The binder covered a surface of mixed character, where tyrosines and aliphatic side chains lay among charged groups on several helices and their neighbouring loops. That surface belonged to a NadR-type nicotinamide-nucleotide adenylyltransferase from Bacteroidota, possibly one domain of it.

Target sequence: MAKTTEHAQNQLIKIVLFGPESTGKTTLAQSLANYYQTNWVEEFARDYLQKKYDDSGLICEPKDIMPIVEGQLKLEKKKALNAKKFLFCDTNPLQTYVYANAYYTNYENKRLKTILNQLDYQLYFLTNIDTPWVEDDLRDKPTERHKMLKLFSDELKARNLNFIMLSGNENQRLQQAITYIDKLF

Starting binder sequence: SEEALEASRRKERRIRRRIRELREAHRRVLRALEEGGEENREALEELARKYAFEIWSLILILAAVLAKR

Predicted complex (target, then binder):
């Protein structure tokens, strides 16, 4: 009888904010953590890539994918220590994989595949693209943003992961997320 | 300090400029693909992916720069 790990710990319900850049994932993760009086996990890639850029002038390379994935998971474990019931993750390793797979032809990493198959998240919120196109904006054109959204959506579907698309302004998305969370958990 | 804030703002401006330049280059490649440049299609597709990835990386770096203010 395997009782040695019989729940000296409670399993957290981990919920991922997932999707294209500039769709409000970070703000939503913070708002949900505040509403449920729990913790959230920052996107590790931001600080990692800033440090690399500051140190070397280089931007992301294929060799950075695994450090980013592993750093994100380590940060999750750290933030989980101060979480109750829910943990809201501003992206996760699957997000990093979608970019790597889209941008590096024939990117293969056996360790990453193992990690992805062992991910344990209970729900993904896919953040829709609602902001109109603006010339000289830092955002991609509408067609490219839809292309990225489709890549994220297709990956969730291919893995049979539970997800809900969120649309509207920040308050509408927050209320949608709360409604689904309260219904499901 | 004010010197640190000004240095951060200069970095922001350089990153934003680089992103705009890459987006312009990316748009040209996408337009060439739309116009049916079949002879070089595979090379153009790879270049489009490269530009998109560089833009993505710089957007994340910019987010980190802005968050530290």
């Amino acid at each position: 009888m395997a009782k040695t790990t019989e729940h000296a710990q409670n399993q957290l319900i981990k919920i991922v904010l997932f999707g294209p850049e500039s769709t409000g994932k970070t703000t939503l993760a913070q708002s949900l953590a505040n509403y449920y009086q729990t913790n959230w996990v920052e996107e590790f890639a931001r600080d990692y890539l800033q440090k690399k850029y500051d140190d070397s002038g280089l931007i992301c390379e294929p060799k950075d994918i695994m450090p980013i994935v592993e750093g994100q998971l380590k940060l999750e474990k750290k933030k989980a220590l101060n979480a109750k019931k829910f943990l809201f993750c501003d992206t996760n390793p699957l997000q990093t994989y979608v970019y790597a797979n889209a941008y590096y032809t024939n990117y293969e990493n056996k360790r990453l595949k193992t990690i992805l198959n062992q991910l344990d998240y209970q729900l993904y919120f896919l953040t829709n693209i609602d902001t109109p196109w603006v010339e000289d904006d830092l955002r991609d054109k509408p067609t490219e943003r839809h292309k990225m959204l489709k890549l994220f959506s297709d990956e969730l579907k291919a893995r049979n992961l539970n997800f809900i698309m969120l649309s509207g302004n920040e308050n509408q998305r927050l209320q949608q997320a709360i409604t689904y969370i309260d219904k499901l958990f | 300090s004010e010197e640190a804030l000004e240095a951060s703002r200069r970095k922001e401006r350089r990153i934003r400029r680089r992103i705009r330049e890459l987006r312009e280059a990316h748009r040209r490649v996408l337009r060439a693909l739309e116009e049916g440049g079949e002879e070089n299609r595979e090379a153009l597709e790879e270049l489009a992916r490269k530009y998109a990835f560089e833009i993505w990386s710089l957007i994340l770096i910019l987010a980190a720069v802005l968050a530290k203010r």

The 69-residue minibinder had two helices, and the second made most of the contacts. All structures and outcomes here were computed, and no binding measurement supports them. Each step made replacements in the parent, the best binder up to that point, and was compared with it.

The first step changed histidine 26 to lysine and serine 57 to alanine, and outperformed the starting design in silico. Lys26 only grazed target Glu144, against which the histidine had packed, while Ala57 still rested on target Ile59. These contacts offered no clear explanation for the gain. The variant became the parent.

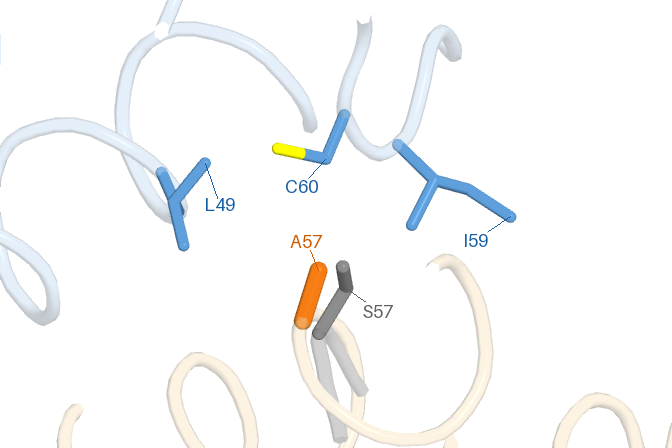
Serine 57 to alanine near target Leu49, Ile59 and Cys60, with the old side chain gray, the new one orange and target residues blue. These views use one predicted model apiece and draw its polar contacts as dashes; only those that persist from model to model count as bonds in the text.

Next came arginine 23 to leucine, lysine 26 to alanine, alanine 52 to phenylalanine and alanine 64 to leucine, together predicted to be strongly deleterious. Leu23 gave up the arginine's salt bridge to target Asp140, and Ala26 made no steady contact. Phe52 reached target Glu144 and Leu64 reached target Asp47, but binder Lys68 lost its salt bridge to Asp47 and hydrogen bond to Gln50. Added packing apparently could not make up for the lost polar bonds.

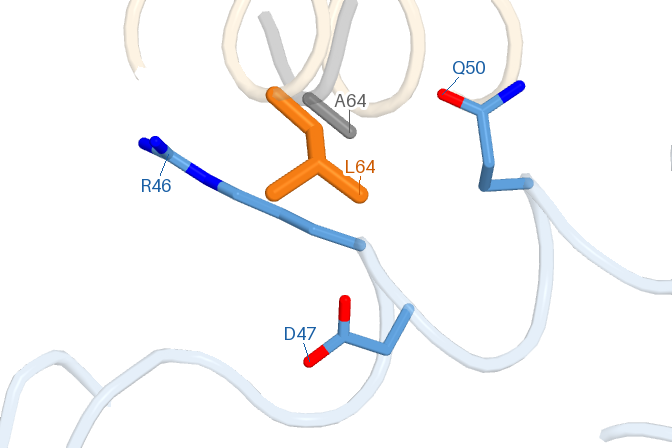
Alanine 64 to leucine beside target Arg46, Asp47 and Gln50.

With isoleucine 15 to tryptophan and glutamate 54 to tryptophan, the binder underperformed in silico. The new rings lay against target Tyr53 and Ile59, respectively. However, binder Lys11 lost its salt bridge to target Asp54, and binder Trp56 its hydrogen bond to target Glu21, suggesting that the bulk disturbed nearby contacts.

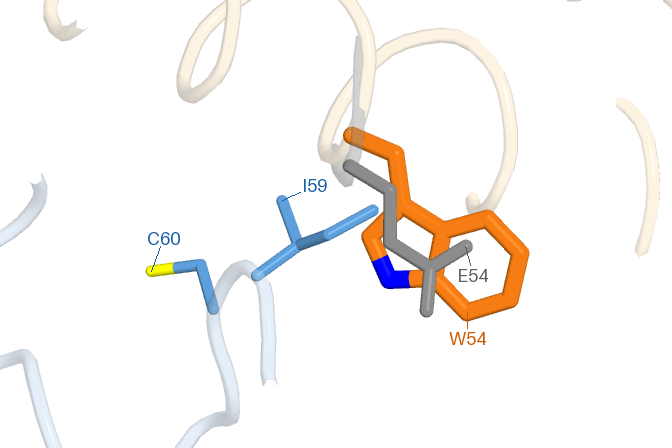
Glutamate 54 to tryptophan beside target Ile59 and Cys60.

A step combining arginine 18 to tryptophan, glutamate 38 to alanine, alanine 57 to serine and arginine 69 to glutamine was predicted to be beneficial. Trp18 packed against target Tyr53 and Ile59, where the arginine had only brushed Ile59. The restored Ser57 hydrogen-bonded to the backbone of target Cys60, which alanine's methyl group could not do. Positions 38 and 69 stayed off the interface. No replacement could be credited alone, and all passed into the new parent.

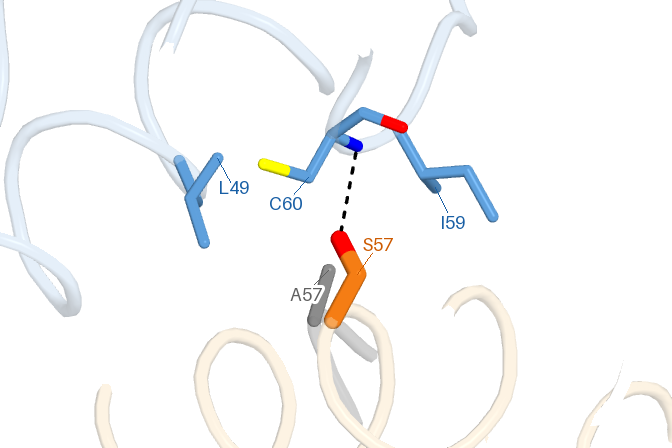
Alanine 57 to serine among target Leu49, Ile59 and Cys60.

Changing glutamate 54 to glutamine, leucine 58 to methionine, isoleucine 61 to tyrosine and alanine 64 to tyrosine gave a variant that badly underperformed in silico. It could not be placed reliably on the target. In the parent, Ile61 had nestled among target Leu49, Gln50, Tyr53 and Ile59, and Ala64 against Arg46 and Gln50, so the tyrosines may have lacked room.

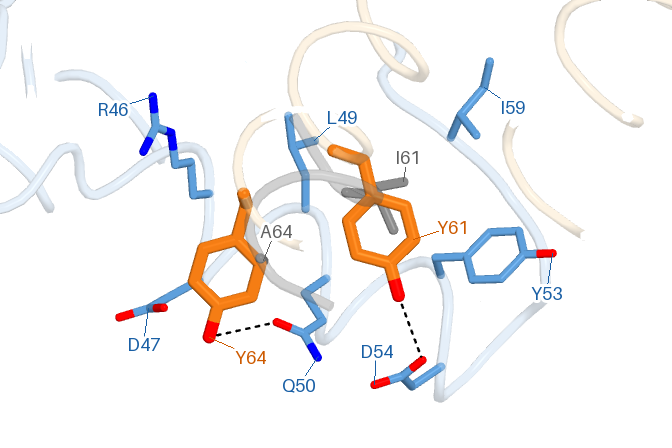
Isoleucine 61 to tyrosine and alanine 64 to tyrosine, with target Arg46, Leu49, Gln50 and Tyr53 among the residues drawn.

Arginine 49 to glutamine with serine 57 to leucine was predicted to be highly deleterious. Gln49 lost the arginine's hydrogen bond to target Thr105. Leu57 reached target Tyr103 but had no hydroxyl for the Cys60 backbone. Since alanine had also lacked that hydroxyl and been tolerated, leucine's size was the likelier problem at this position.

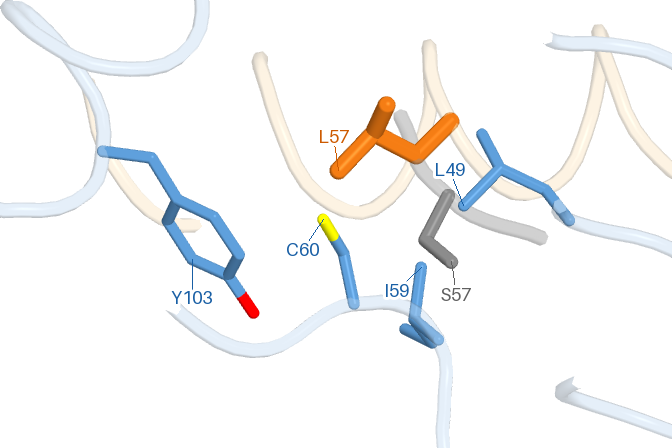
Serine 57 to leucine among target Leu49, Ile59, Cys60 and Tyr103.

The pairing of arginine 16 to lysine and alanine 63 to glutamine came out neutral in the prediction. Gln63 added a hydrogen bond to target Arg46, while Lys16 traded the arginine's salt bridge with target Asp137 for packing on Leu138. Gain and loss may have cancelled, and the parent was kept.

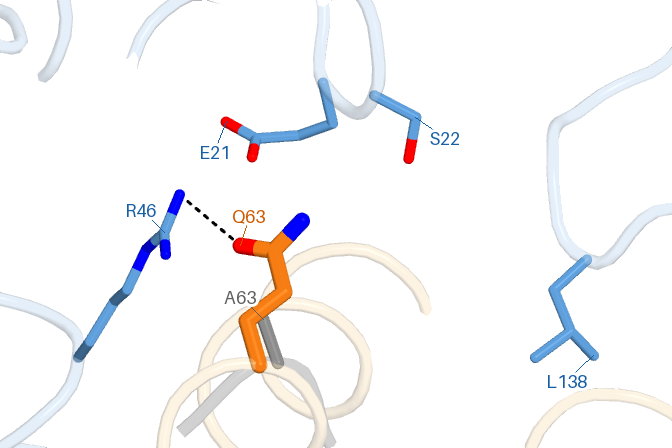
Alanine 63 to glutamine near target Glu21, Ser22, Arg46 and Leu138.

The following step made arginine 23 to glutamine, lysine 50 to glutamate, leucine 58 to proline and alanine 63 to glutamine, and underperformed severely in silico. No dependable complex emerged. Proline lacks the backbone amide hydrogen that a helix needs, so it may have distorted the main binding helix where Leu58 had met target Ile59. Glutamine also could not reproduce Arg23's salt bridge to target Asp140.

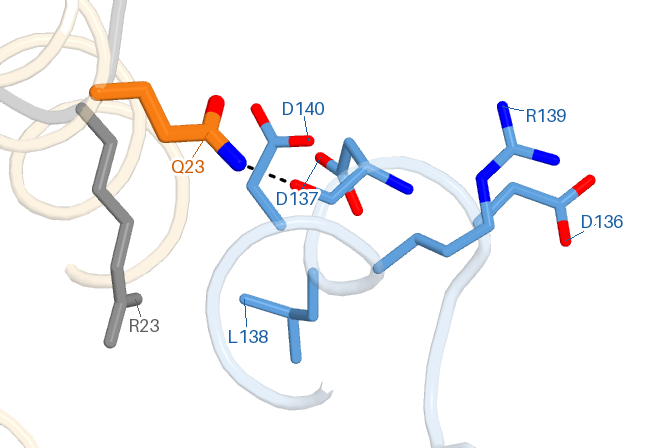
Arginine 23 to glutamine beside the target stretch from Asp136 to Asp140.

Arginine 23 to lysine and leucine 62 to valine were jointly predicted to be deleterious. Arg23 had paired with target Asp140 and hydrogen-bonded to the backbone of Asp137 and Arg139, whereas Lys23 engaged only Leu138. The shorter Val62 no longer reached target Leu138. Keeping the charge evidently did not preserve the bonds of arginine's broad guanidinium group.

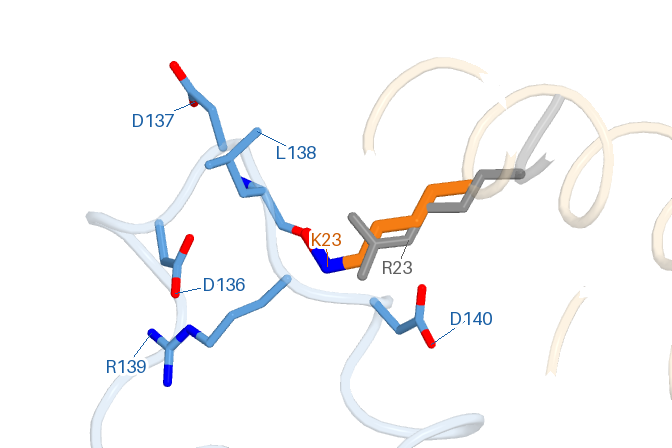
Arginine 23 to lysine alongside target Asp137, Leu138, Arg139 and Asp140.

A variant carrying isoleucine 15 to leucine, tryptophan 18 to arginine, phenylalanine 53 to glycine and leucine 58 to tyrosine outperformed the parent in silico. Leu15 kept the contact with target Tyr53. Tyr58 spanned target Tyr53 and Ile59, where leucine had touched only Ile59, and so covered the pair that position 18 released. Gly53 abandoned the phenylalanine's broad packing, including that on target Cys60, Tyr103 and Tyr104, a loss hard to square with the gain. Elsewhere, binder Glu46 gained a hydrogen bond to target Thr105. This became the parent.

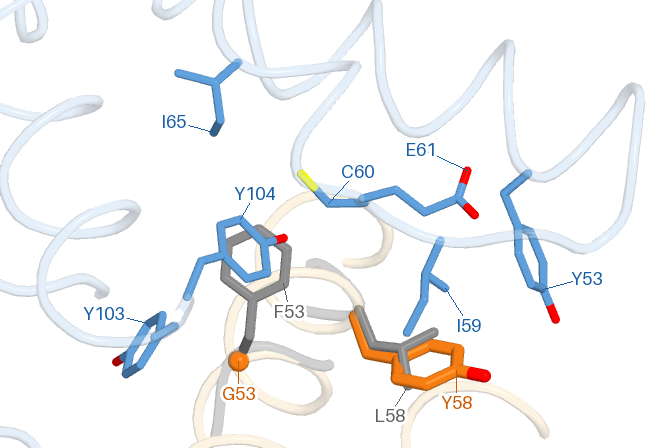
Phenylalanine 53 to glycine and leucine 58 to tyrosine, with target Tyr53, Ile59, Cys60, Tyr103 and Tyr104 among the residues drawn.

Leucine 15 to alanine, arginine 31 to asparagine, glutamate 46 to isoleucine and leucine 60 to phenylalanine made a set predicted to be strongly deleterious. Ala15 fell short of target Tyr53, Ile46 could not hydrogen-bond to target Thr105, and position 31 remained out of contact. Phe60 extended beyond target Arg46 and Leu49 to Glu21, Glu43, Ala45 and Tyr99. Yet binder Ile61 and Val65 both came away from target Gln50, as though the ring had propped up the helix.

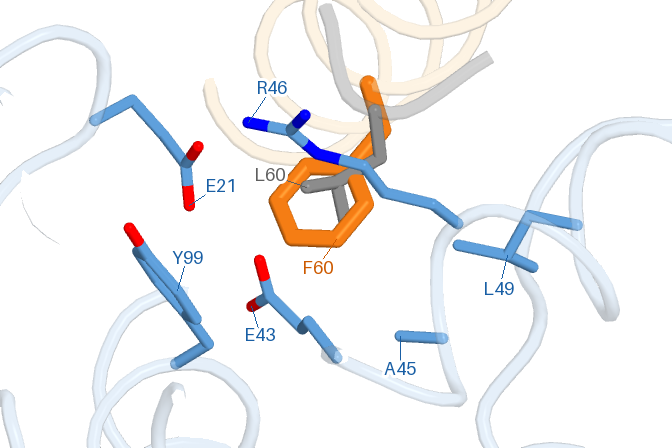
Leucine 60 to phenylalanine among target Glu21, Glu43, Ala45, Arg46, Leu49 and Tyr99.

The binder also underperformed by a wide margin in silico with lysine 26 to arginine, arginine 31 to glutamate, glutamate 46 to alanine and leucine 60 to aspartate. Arg26 maintained the salt bridge that the parent's lysine made with target Glu144, and Glu31 had no steady partner. Ala46 lost the bond to target Thr105. Asp60 gave up packing on target Leu49 and brought negative charge close to target Glu21 and Glu43, probably causing repulsion.

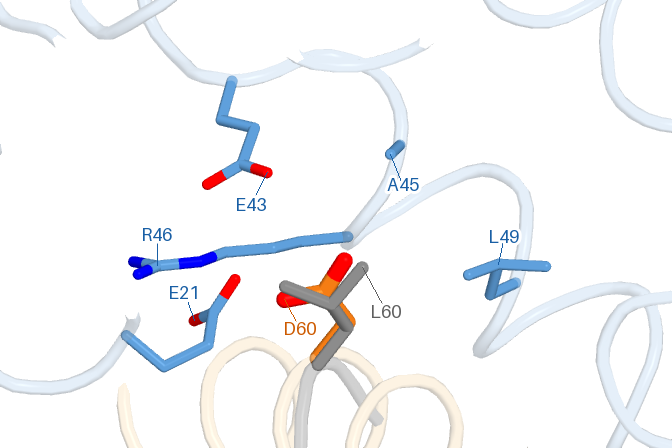
Leucine 60 to aspartate near target Glu21, Glu43, Ala45, Arg46 and Leu49.

Another step introduced lysine 11 to arginine, arginine 27 to lysine, glutamate 35 to arginine and tyrosine 58 to alanine, with a markedly deleterious predicted effect. Arg11 retained the salt bridge to target Asp54, and positions 27 and 35 made no lasting contact before or after. Ala58 reached neither target Tyr53 nor Ile59, making that lost hydrophobic cover the leading suspect.

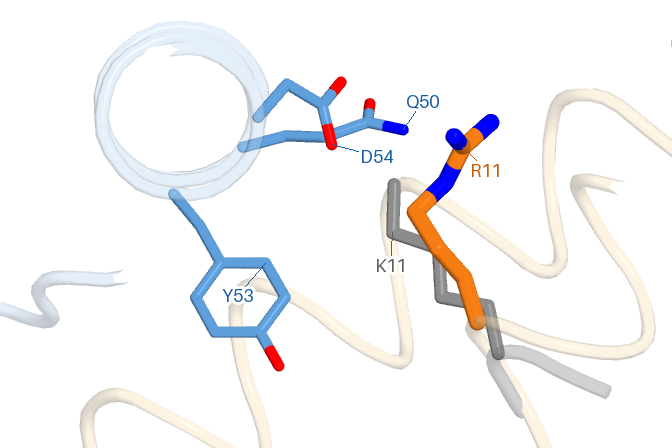
Lysine 11 to arginine beside target Gln50, Tyr53 and Asp54.

Leucine 15 to aspartate with alanine 52 to valine fell far short of the parent in silico, and its position on the target was uncertain. Aspartate put a charge where leucine had covered target Tyr53. Valine, a branched residue less suited to helices, may have crowded the alanine's contact with target Tyr103.

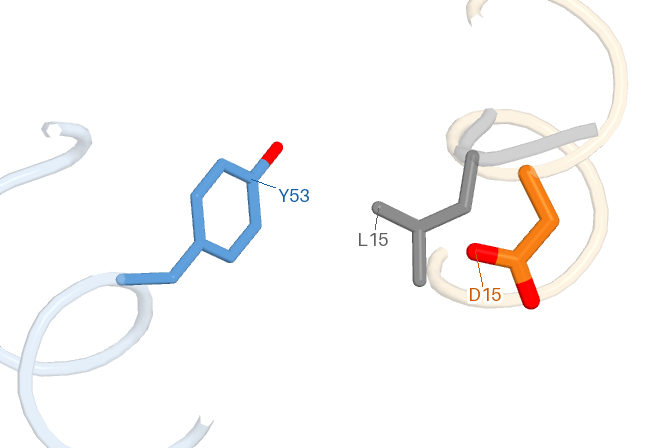
Leucine 15 to aspartate beside target Tyr53, with the variant laid onto the parent's pose.

Together, alanine 43 to glutamate, alanine 52 to glycine, tyrosine 58 to leucine and isoleucine 59 to glutamate were predicted to be neutral. Binder Glu43 stayed clear of the target, while Gly52 and Glu59 kept only glancing contact with target Tyr103 and Glu21, respectively. Leu58 left target Tyr53 but still packed on target Ile59, suggesting that position 58 needed hydrophobic bulk more than an aromatic ring. The parent was retained.

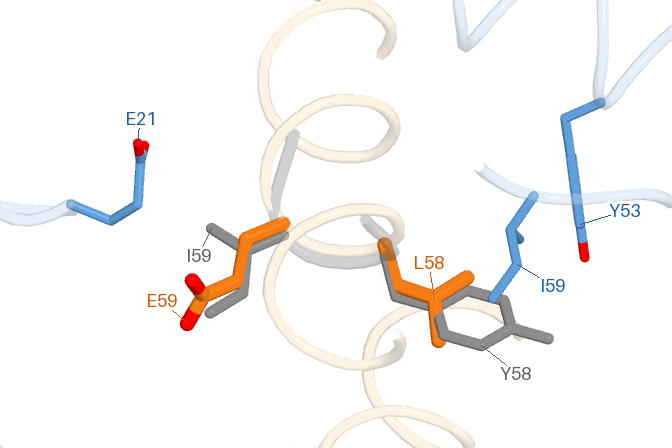
Tyrosine 58 to leucine and isoleucine 59 to glutamate near target Glu21, Tyr53 and Ile59.

Alanine 52 to serine and alanine 64 to lysine underperformed heavily in silico, yielding no trustworthy binding arrangement. Serine brought a hydroxyl to a spot that had packed on target Tyr103. Lysine put a long, positive side chain where a methyl group had fitted against target Arg46 and Gln50, so crowding or repulsion may have contributed.

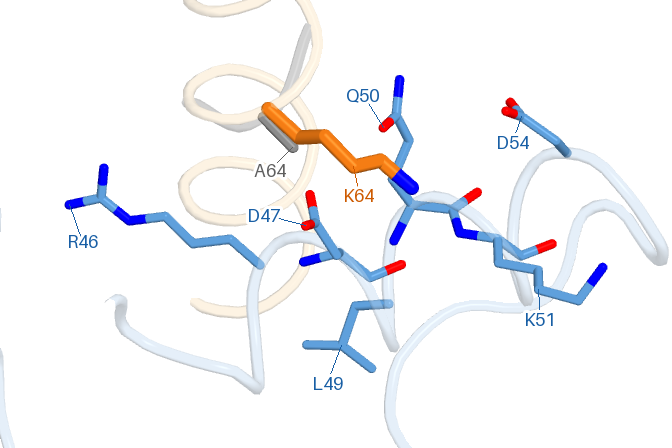
Alanine 64 to lysine, laid onto the parent's pose, near target residues including Arg46, Asp47 and Gln50.

The best design overall came from the tenth step. It far outperformed the start in silico and had a confidently predicted interface, differing by Leu15, Lys26, Ala38, Gly53, Tyr58 and Gln69.

Final binder sequence: SEEALEASRRKERRLRRRIRELREAKRRVLRALEEGGAENREALEELARKYAGEIWSYILILAAVLAKQ

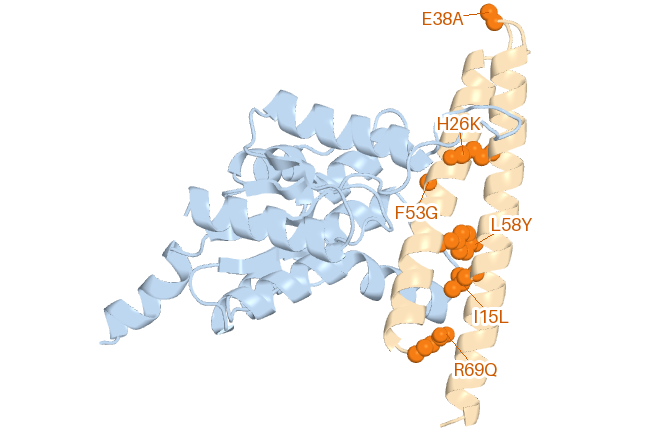
The whole final complex, with the target pale blue, the binder pale orange and side chains that differ from the start as orange spheres.

Because replacements came in groups, the preferences at single positions remained inferences. The predictions favored a hydrophobic centre, with binder Trp56 on target Cys60, Tyr99 and Tyr103, and binder Leu60 and Ile61 on target Leu49. They also favored an aliphatic residue such as leucine at binder position 15 against target Tyr53, and tyrosine or leucine at 58 against target Ile59. Small side chains suited the close approaches: alanine or glycine at 52, serine or alanine at 57, and alanine at 64.

Around this centre, the favored design paired binder Lys11, Lys26 and Lys68 with target Asp54, Glu144 and Asp47, respectively, and hydrogen-bonded binder Glu46 and Arg49 to target Thr105. Every variant replacing binder Arg23 fared worse, although that residue was not among the final contacts. The predictions argued against enlarging binder positions 52 and 64, bulk at 57, a ring or negative charge at 60, alanine or aspartate at 15, and alanine or proline at 58.